Biochemist: A tryptophan sits in a loop at this site on a bacterial DUF1902 domain-containing protein, and our binder is a nanobody, numbered sequentially rather than by an antibody scheme.

The target is: MKPLEFYVTAVWDAEAGVWVSESDIIGLHVEAASLDEFEAAAAELGPQLILENHITKRDLSQRSLSELIPWIKFHTPQRGGATAA

The starting nanobody is: EVQLQESGGGLVQAGGSLRLSCAASGRTSSIYIMGWFRQAPGKEREFVAEILLSLGVTYYADSVKGRFTISRDNAKNTVYLQMNSLKPEDTAVYYCAAKAIGSNRGAYWGQGTQVTVSS

In silico complex, binder last:
């Protein structure tokens, strides 16, 4: 019915020196020192949380995993040199 | 920057079995779903099976339920498709596909492996 599309945004926290998640996936909280580690954590936790917090048992019986866990769009906000130091 | 390589296809008699493998390489830690699609000559590519890598949750097309099993070996970045009780209508090129975080390019696809089921 509605678009099944989720976002995970990596936001640089300069005080903590880590990438921090902003997401429409309920319960997803990631902090990581690198974008590679961030992506791995999001790939590990995001789909689990989508199934737990966004998907009903009826959805599972009627729709494929690819429809229920669509593209998890990964965004790094463009900030002047945020990833280039 | 994920590469997928299928293997295990071949010729088999109806009622027989085959096991397909799909090995992922590259940025594999960002992959969260892997699966299999197939395309018979003159037909559109159709979904066969998929698995959520972190939890092992699976989903199958109705046409293969009870006959095909998808499984994973996360340590090897590999998924398998065990195909039992094969029928001539299972004849197709089988493609491995993956969804990964960090790419806006859509699914990654392998080159395909031919499965031919003779009567």
């Amino acid at each position: 019915m509605k678009p099944l599309e989720f976002y995970v945004t990596a936001v640089w926290d300069a005080e903590a020196g880590v990438w921090v998640s902003e997401s429409d996936i309920i319960g997803l909280h990631v902090e990581a020192a690198s974008l590679d580690e961030f992506e791995a954590a999001a790939a590990e936790l995001g789909p689990q949380l989508i199934l737990e917090n966004h998907i009903t048992k009826r959805d599972l019986s009627q729709r494929s995993l690819s429809e229920l866990i669509p593209w998890i769009k990964f965004h790094t906000p463009q900030r002047g040199g945020a990833t280039a130091a | 920057e994920v590469q997928l390589q299928e293997s295990g296809g071949g010729l088999v008699q109806a009622g027989g079995s085959l096991r397909l493998s799909c090995a992922a390489s590259g940025r594999t830690s960002s992959i969260y779903i892997m699966g299999w699609f197939r395309q018979a000559p003159g037909k559109e590519r159709e979904f066969v099976a998929e698995i959520l890598l972190s939890l092992g949750v699976t989903y199958y097309a109705d046409s293969v339920k009870g006959r095909f099993t998808i499984s994973r070996d996360n340590a090897k970045n590999t998924v398998y498709l065990q195909m039992n009780s094969l029928k001539p209508e299972d004849t197709a090129v089988y493609y491995c596909a993956a969804k990964a975080i960090g790419s806006n390019r859509g699914a990654y696809w392998g080159q395909g492996t031919q499965v031919t089921v003779s009567s």

How do they meet?

Structural biologist: That tryptophan is the target's Trp71. The nanobody's CDR loops reach it, the neighbouring Ser64 to Phe74 stretch, and a helical face from Glu39 to Gln48. Every structure and binding outcome here comes from computation, not experiment. All mutations are in the nanobody, each variant being built on and compared with the running best.

Biochemist: True or false: p.Tyr59His/p.Gly106Ile would boost predicted affinity.

Structural biologist: False; it goes down. Tyr59 in CDR2 rests against target Arg63 and Ser64, while Gly106 in CDR3 grazes target Trp71. The variant cannot be placed reliably, so a smaller ring and a stiffer loop are both possible causes.

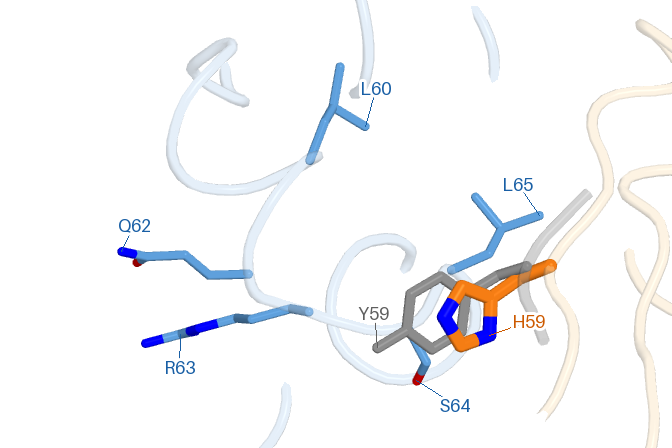
p.Tyr59His near target Gln62, Arg63 and Ser64, with the old side chain gray, the new one orange and target residues blue. Here and below, any dashes link polar atoms that lie close in one sampled model; the text counts only contacts that most of the models share.

Biochemist: Say whether p.Ile31Leu/p.Leu52Gly raises predicted binding.

Structural biologist: It doesn't; it lowers it sharply. Ile31 in CDR1 only brushes target Ala43, but Leu52 in CDR2 covers target Pro47 and Ile69. No trustworthy pose emerges, though I suspect glycine leaves that hydrophobic patch bare.

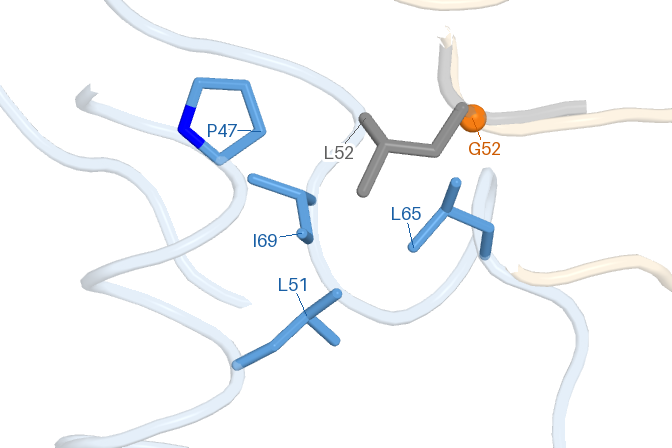
p.Leu52Gly with target Pro47, Leu51, Leu65 and Ile69.

Biochemist: If p.Glu50Asp/p.Lys99Arg were adopted, would it be worth keeping for binding?

Structural biologist: Yes, predicted binding improves, making this the running best. In CDR2, the shorter Asp50 gives up a hydrogen bond to the target's Ser66 side chain but still bonds to the backbone of Leu65 and Ser66. In CDR3, Arg99 keeps lysine's contacts with target Ser66 and Trp71 and adds a bond to the Ile69 backbone. Arginine's branched tip suits bridging carbonyls, but neither mutation is tested alone.

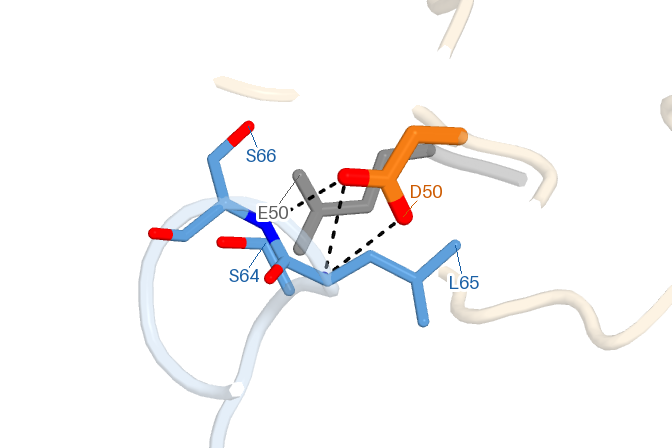
p.Glu50Asp with target Ser64, Leu65 and Ser66.

Biochemist: If p.Ser30Phe/p.Ala107Leu were the only difference from the running best, would binding remain the same?

Structural biologist: No, it is predicted to fall steeply. Ser30 in CDR1 skims target Glu39 and Ala43, and Ala107 in CDR3 skims target Trp71. Bulky hydrophobic replacements might crowd these edges, but without a dependable pose the contacts cannot say.

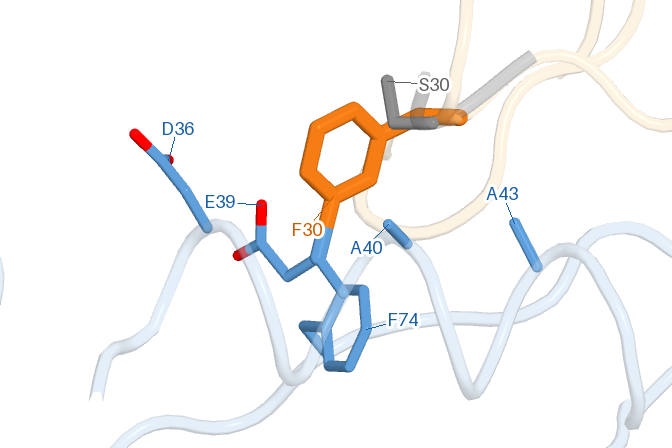
p.Ser30Phe beside target Glu39, Ala40 and Ala43.

Biochemist: True or false: p.Ile33Gly/p.Asp50Trp would boost modelled affinity.

Structural biologist: False; it drops a long way, and the placement becomes uncertain. Glycine removes the CDR1 side chain lying against target Leu65 and Ile69. Tryptophan puts a large ring where a small carboxylate accepts hydrogen bonds from the target backbone. Either could be costly.

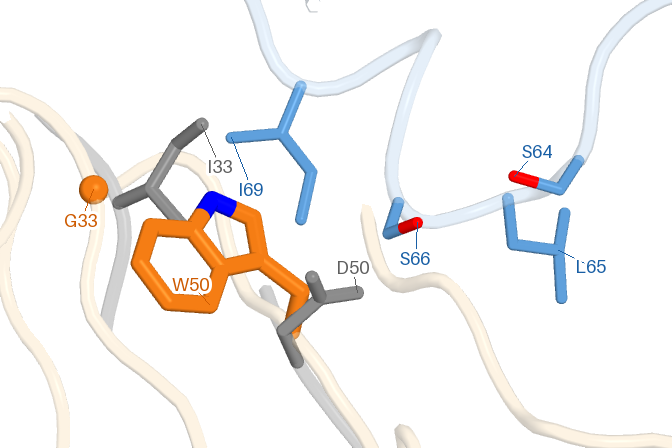
p.Ile33Gly/p.Asp50Trp with target Ser64, Leu65, Ser66 and Ile69.

Biochemist: Say whether p.Tyr32Phe/p.Tyr59Asp raises computed binding.

Structural biologist: It doesn't; binding is predicted to be far weaker, with no reliable pose. Tyr32 in CDR1 nestles against target Ala43, Pro47 and Ile72 and bonds to the Ile72 backbone, while Tyr59 spreads along target Gln62 to Leu65. Phenylalanine lacks the hydroxyl and aspartate lacks the ring, and both losses may matter.

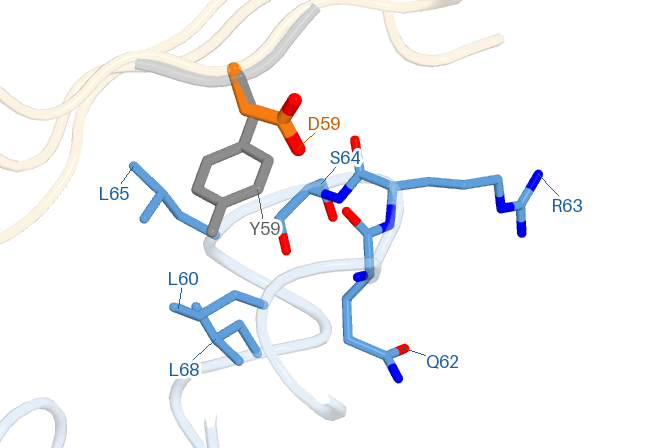
p.Tyr59Asp, laid onto the earlier design's pose, beside target Gln62, Arg63, Ser64 and Leu65.

Biochemist: Would p.Leu52Tyr/p.Tyr59Met/p.Ile101Tyr be worth keeping for binding?

Structural biologist: No, predicted binding declines severely. Leu52 fits against target Pro47, Leu65 and Ile69, and Ile101 in CDR3 lodges among target Ala42, Ala43, Ile72 and Phe74. Tyrosines may be too large there, and position 59 loses its ring too. The docking is too uncertain to divide the blame.

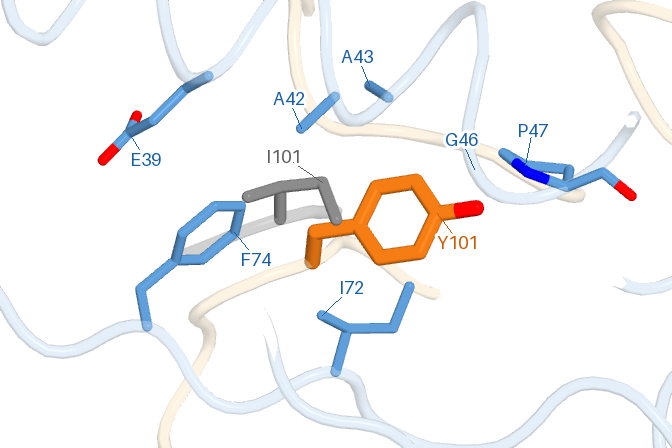
p.Ile101Tyr among target Ala42, Ala43, Ile72 and Phe74.

Biochemist: With p.Thr58Trp/p.Gly102Ser as the only difference, would binding remain the same?

Structural biologist: No, it is predicted to increase, so both carry forward. Gly102 in CDR3 hardly meets target Phe74, whereas Ser102 forms a backbone-to-backbone hydrogen bond with it, perhaps because serine steadies the loop against that strand. Position 58 in CDR2 goes from no lasting contact to brushing target Leu65. The nanobody's Arg105 also gains a salt bridge to target Glu5, so the benefit may be spread out.

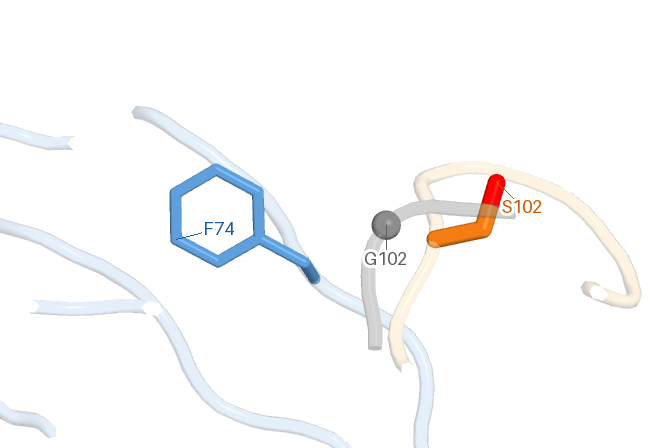
p.Gly102Ser beside target Phe74.

Biochemist: True or false: p.Ile33Leu/p.Ser103Arg would boost expected affinity.

Structural biologist: False; it goes down. Arg103 in CDR3 leans on target Phe74, which serine only grazed. Leu33, however, keeps target Leu65 and loses Ile69. Leucine branches farther from the backbone than isoleucine and may fit this spot less well.

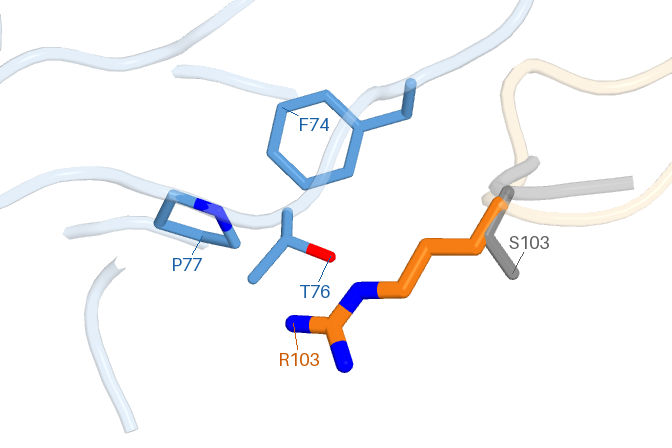
p.Ser103Arg near target Phe74, Thr76 and Pro77.

Biochemist: Say whether p.Ile33Leu/p.Met34Val raises predicted binding.

Structural biologist: It doesn't; it lowers it greatly. Leu33 touches target Leu65 and Ser66 but again misses Ile69. Position 34 in CDR1 has no stable target contact either way. The repeat casts suspicion on leucine, though the contacts don't explain why this drop is larger.

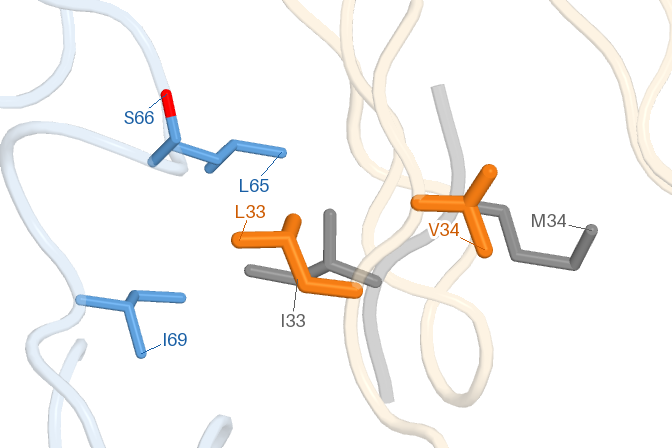
p.Ile33Leu/p.Met34Val with target Leu65, Ser66 and Ile69.

Biochemist: If p.Ser54Arg/p.Ile101Ser were adopted, would it be worth keeping?

Structural biologist: No, modelled binding declines steeply, and no convincing pose remains. Ser54 in CDR2 sits against target Glu44, so arginine might seem a natural partner. But a small polar serine at 101 probably underfills the hydrophobic pocket by target Ile72 and Phe74, which could mask any benefit.

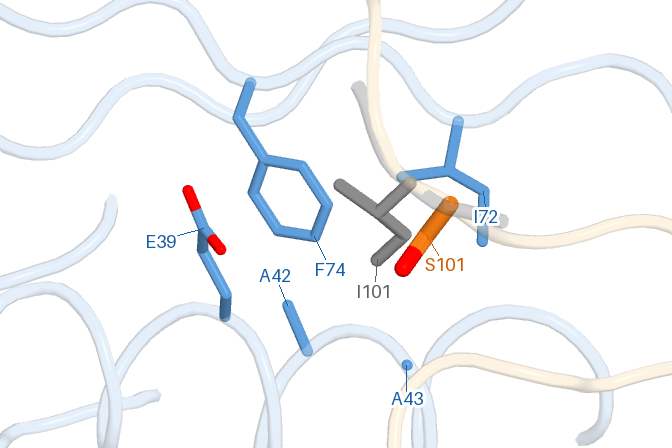
p.Ile101Ser among target Ala42, Ala43, Ile72 and Phe74.

Biochemist: If p.Val57Leu/p.Ser103Arg/p.Ala107Asp were the only difference, would binding remain the same?

Structural biologist: No, it is predicted to increase, and this becomes the running best. Leu57 in CDR2 settles against target Leu65, which the shorter valine scarcely reached. Arg103 hydrogen-bonds to target Thr76. Asp107 keeps alanine's contact with target Trp71 and adds a hydrogen bond to it. Any of them may contribute, and Arg103's presence here further implicates Leu33 in their earlier pairing.

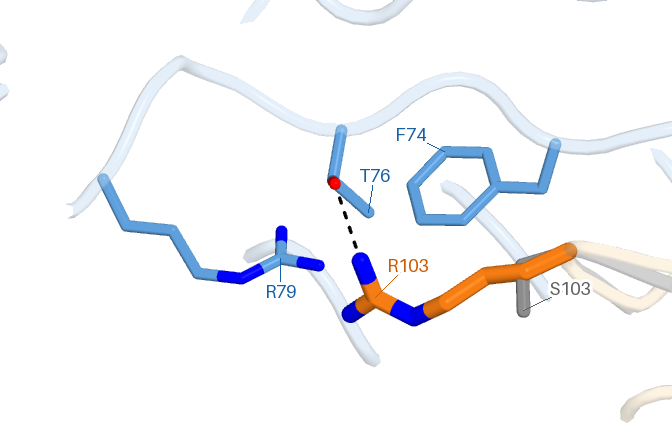
p.Ser103Arg near target Phe74, Thr76 and Arg79.

Biochemist: True or false: p.Ser30Lys/p.Arg105Tyr would boost predicted affinity.

Structural biologist: False; it goes down. Lys30 stays as peripheral as serine, forming no salt bridge with nearby target Glu39. Tyr105 in CDR3 still contacts target Trp71 but trades arginine's salt bridge to target Glu5 for a hydrogen bond. Losing that charge pairing is a plausible cost.

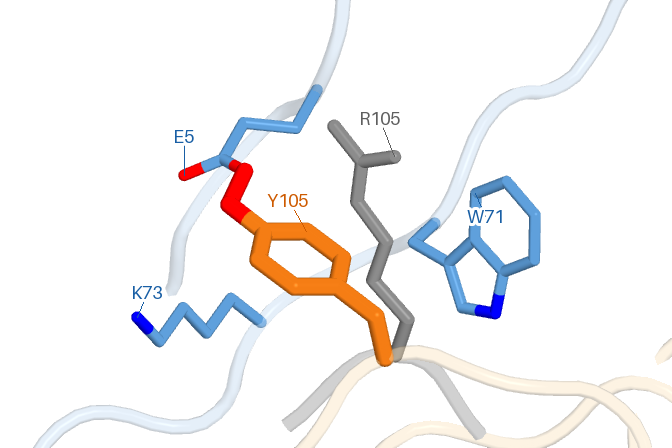
p.Arg105Tyr with target Glu5, Trp71 and Lys73.

Biochemist: Say whether p.Tyr32Leu/p.Leu52Val raises computed binding.

Structural biologist: It doesn't; the prediction is much weaker. Leu32 still touches target Pro47 and Ile72 but cannot make tyrosine's hydrogen bonds to the Pro70 and Ile72 backbone. Both Leu32 and the shorter Val52 also lose target Ile69. Hydrophobic character without the reach or the hydroxyl seems insufficient.

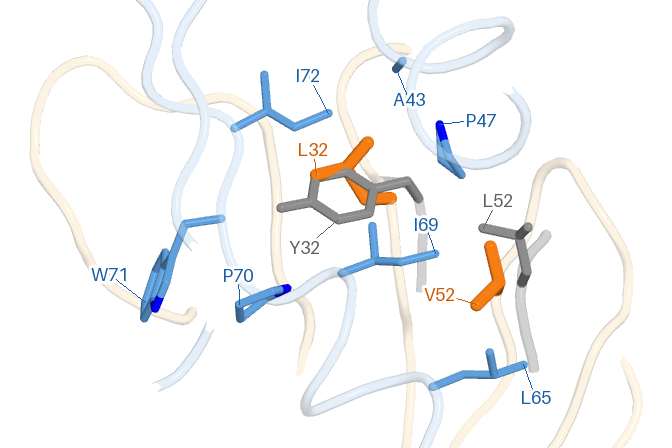
p.Tyr32Leu/p.Leu52Val around target Pro47, Ile69, Pro70 and Ile72.

Biochemist: Would p.Met34Val/p.Asn104Trp be worth keeping for binding?

Structural biologist: Yes, predicted binding improves, and both join the running best. Val34 stays clear of the target, and position 104 in CDR3 merely shifts from grazing target Lys73 to grazing Trp71. The contacts don't explain the gain. Valine at 34 can evidently be tolerated, which again points toward Leu33 in that earlier loss.

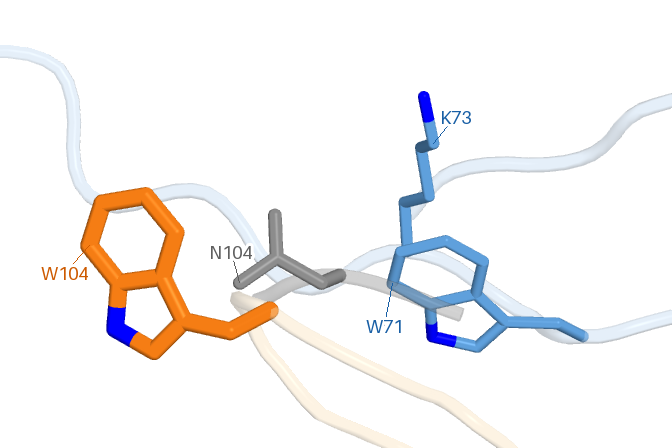
p.Asn104Trp near target Trp71 and Lys73.

Biochemist: With p.Tyr32Glu/p.Tyr59His/p.Arg103Ile as the only difference, would binding remain the same?

Structural biologist: No, it is predicted to decrease markedly, with no credible pose. Glu32 brings a charge to the hydrophobic patch around target Pro47 and Ile72. Position 59 loses the tyrosine that bonds to the target's Gln62 backbone, and 103 loses the arginine now resting on target Phe74. I suspect the glutamate most, but cannot separate them.

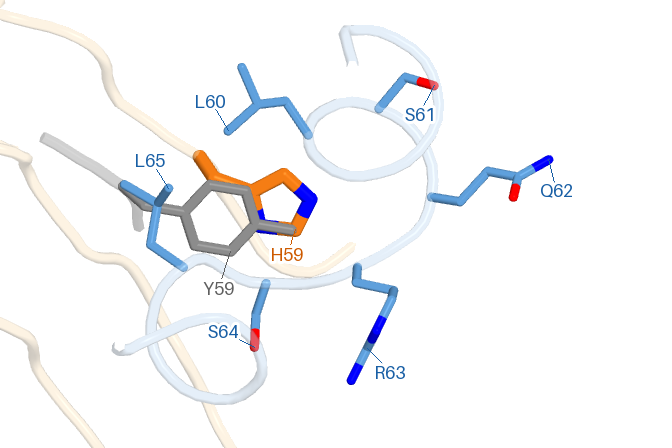
p.Tyr59His beside target Gln62, Arg63 and Ser64.

Biochemist: True or false: p.Asp50Glu/p.Ser102Arg would boost modelled affinity.

Structural biologist: False; it falls substantially. Glu50 preserves aspartate's hydrogen bonds to target Leu65 and Ser66. Arg102 keeps the backbone pairing with target Phe74 but loses the hydrogen bonds that Ser102 makes to Trp71 in the running best. That suggests 102 needs a small polar side chain, though the nanobody's Tyr59 also lets go of target Gln62.

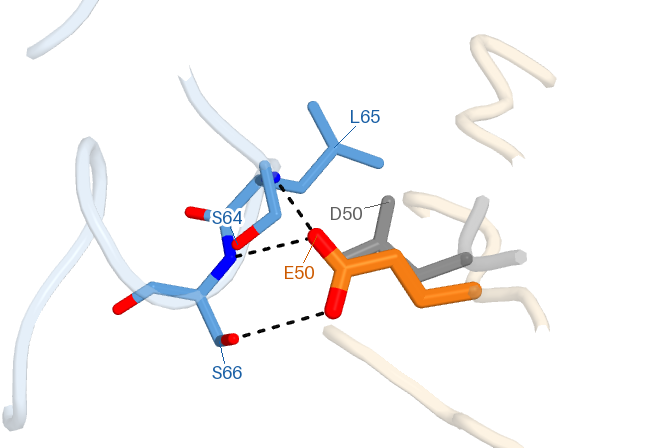
p.Asp50Glu with target Ser64, Leu65 and Ser66.

Biochemist: Say whether p.Asp50Leu/p.Leu57Trp raises predicted binding.

Structural biologist: It doesn't; it lowers it heavily, leaving the pose unresolved. Leucine at 50 cannot accept aspartate's hydrogen bonds from target Leu65 and Ser66. Leu57 by now only skims target Leu51 and Leu65, and tryptophan might crowd them. Both variants lacking an acid at 50 fare badly, although each carries another mutation.

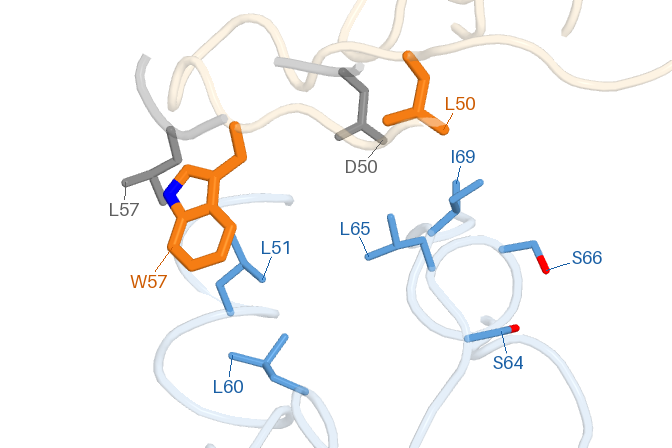
p.Asp50Leu/p.Leu57Trp near target Leu51, Ser64, Leu65 and Ser66.

Biochemist: Which design comes out best overall?

Structural biologist: The one carrying p.Met34Val/p.Glu50Asp/p.Val57Leu/p.Thr58Trp/p.Lys99Arg/p.Gly102Ser/p.Ser103Arg/p.Asn104Trp/p.Ala107Asp. It is predicted to bind far better than the start, with a confidently modelled interface.

Its sequence is: EVQLQESGGGLVQAGGSLRLSCAASGRTSSIYIVGWFRQAPGKEREFVADILLSLGLWYYADSVKGRFTISRDNAKNTVYLQMNSLKPEDTAVYYCAARAISRWRGDYWGQGTQVTVSS

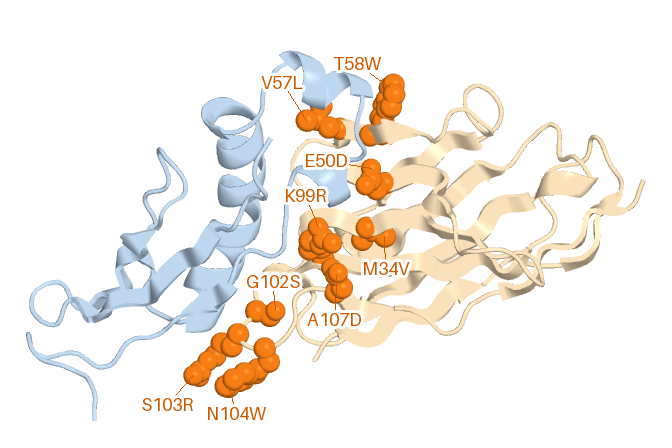
The whole final complex, with the target pale blue, the nanobody pale orange and side chains that differ from the start as orange spheres.

Biochemist: So what does this target want from a binder?

Structural biologist: The predictions favor a closely fitted hydrophobic centre, with the nanobody's Ile33 on target Leu65 and Ile69, Leu52 on target Pro47, and Ile101 between the helical alanines and target Ile72 and Phe74. They also favor partners for the target's exposed backbone: Tyr32 for Pro70 and Ile72, an acid at 50 for Leu65 and Ser66, Arg99 for Ser66 and Ile69, and Tyr59 for Gln62. A small serine at 102 engages target Trp71 and pairs with the Phe74 strand, while the nanobody's Arg27 meets target Asp36 and Glu39 at the rim.

Because the mutations come in groups, these preferences are inferences. The predictions argue against shrinking, enlarging or even reshaping the central aliphatic side chains, replacing either tyrosine, making 50 hydrophobic, or putting a long side chain at 102.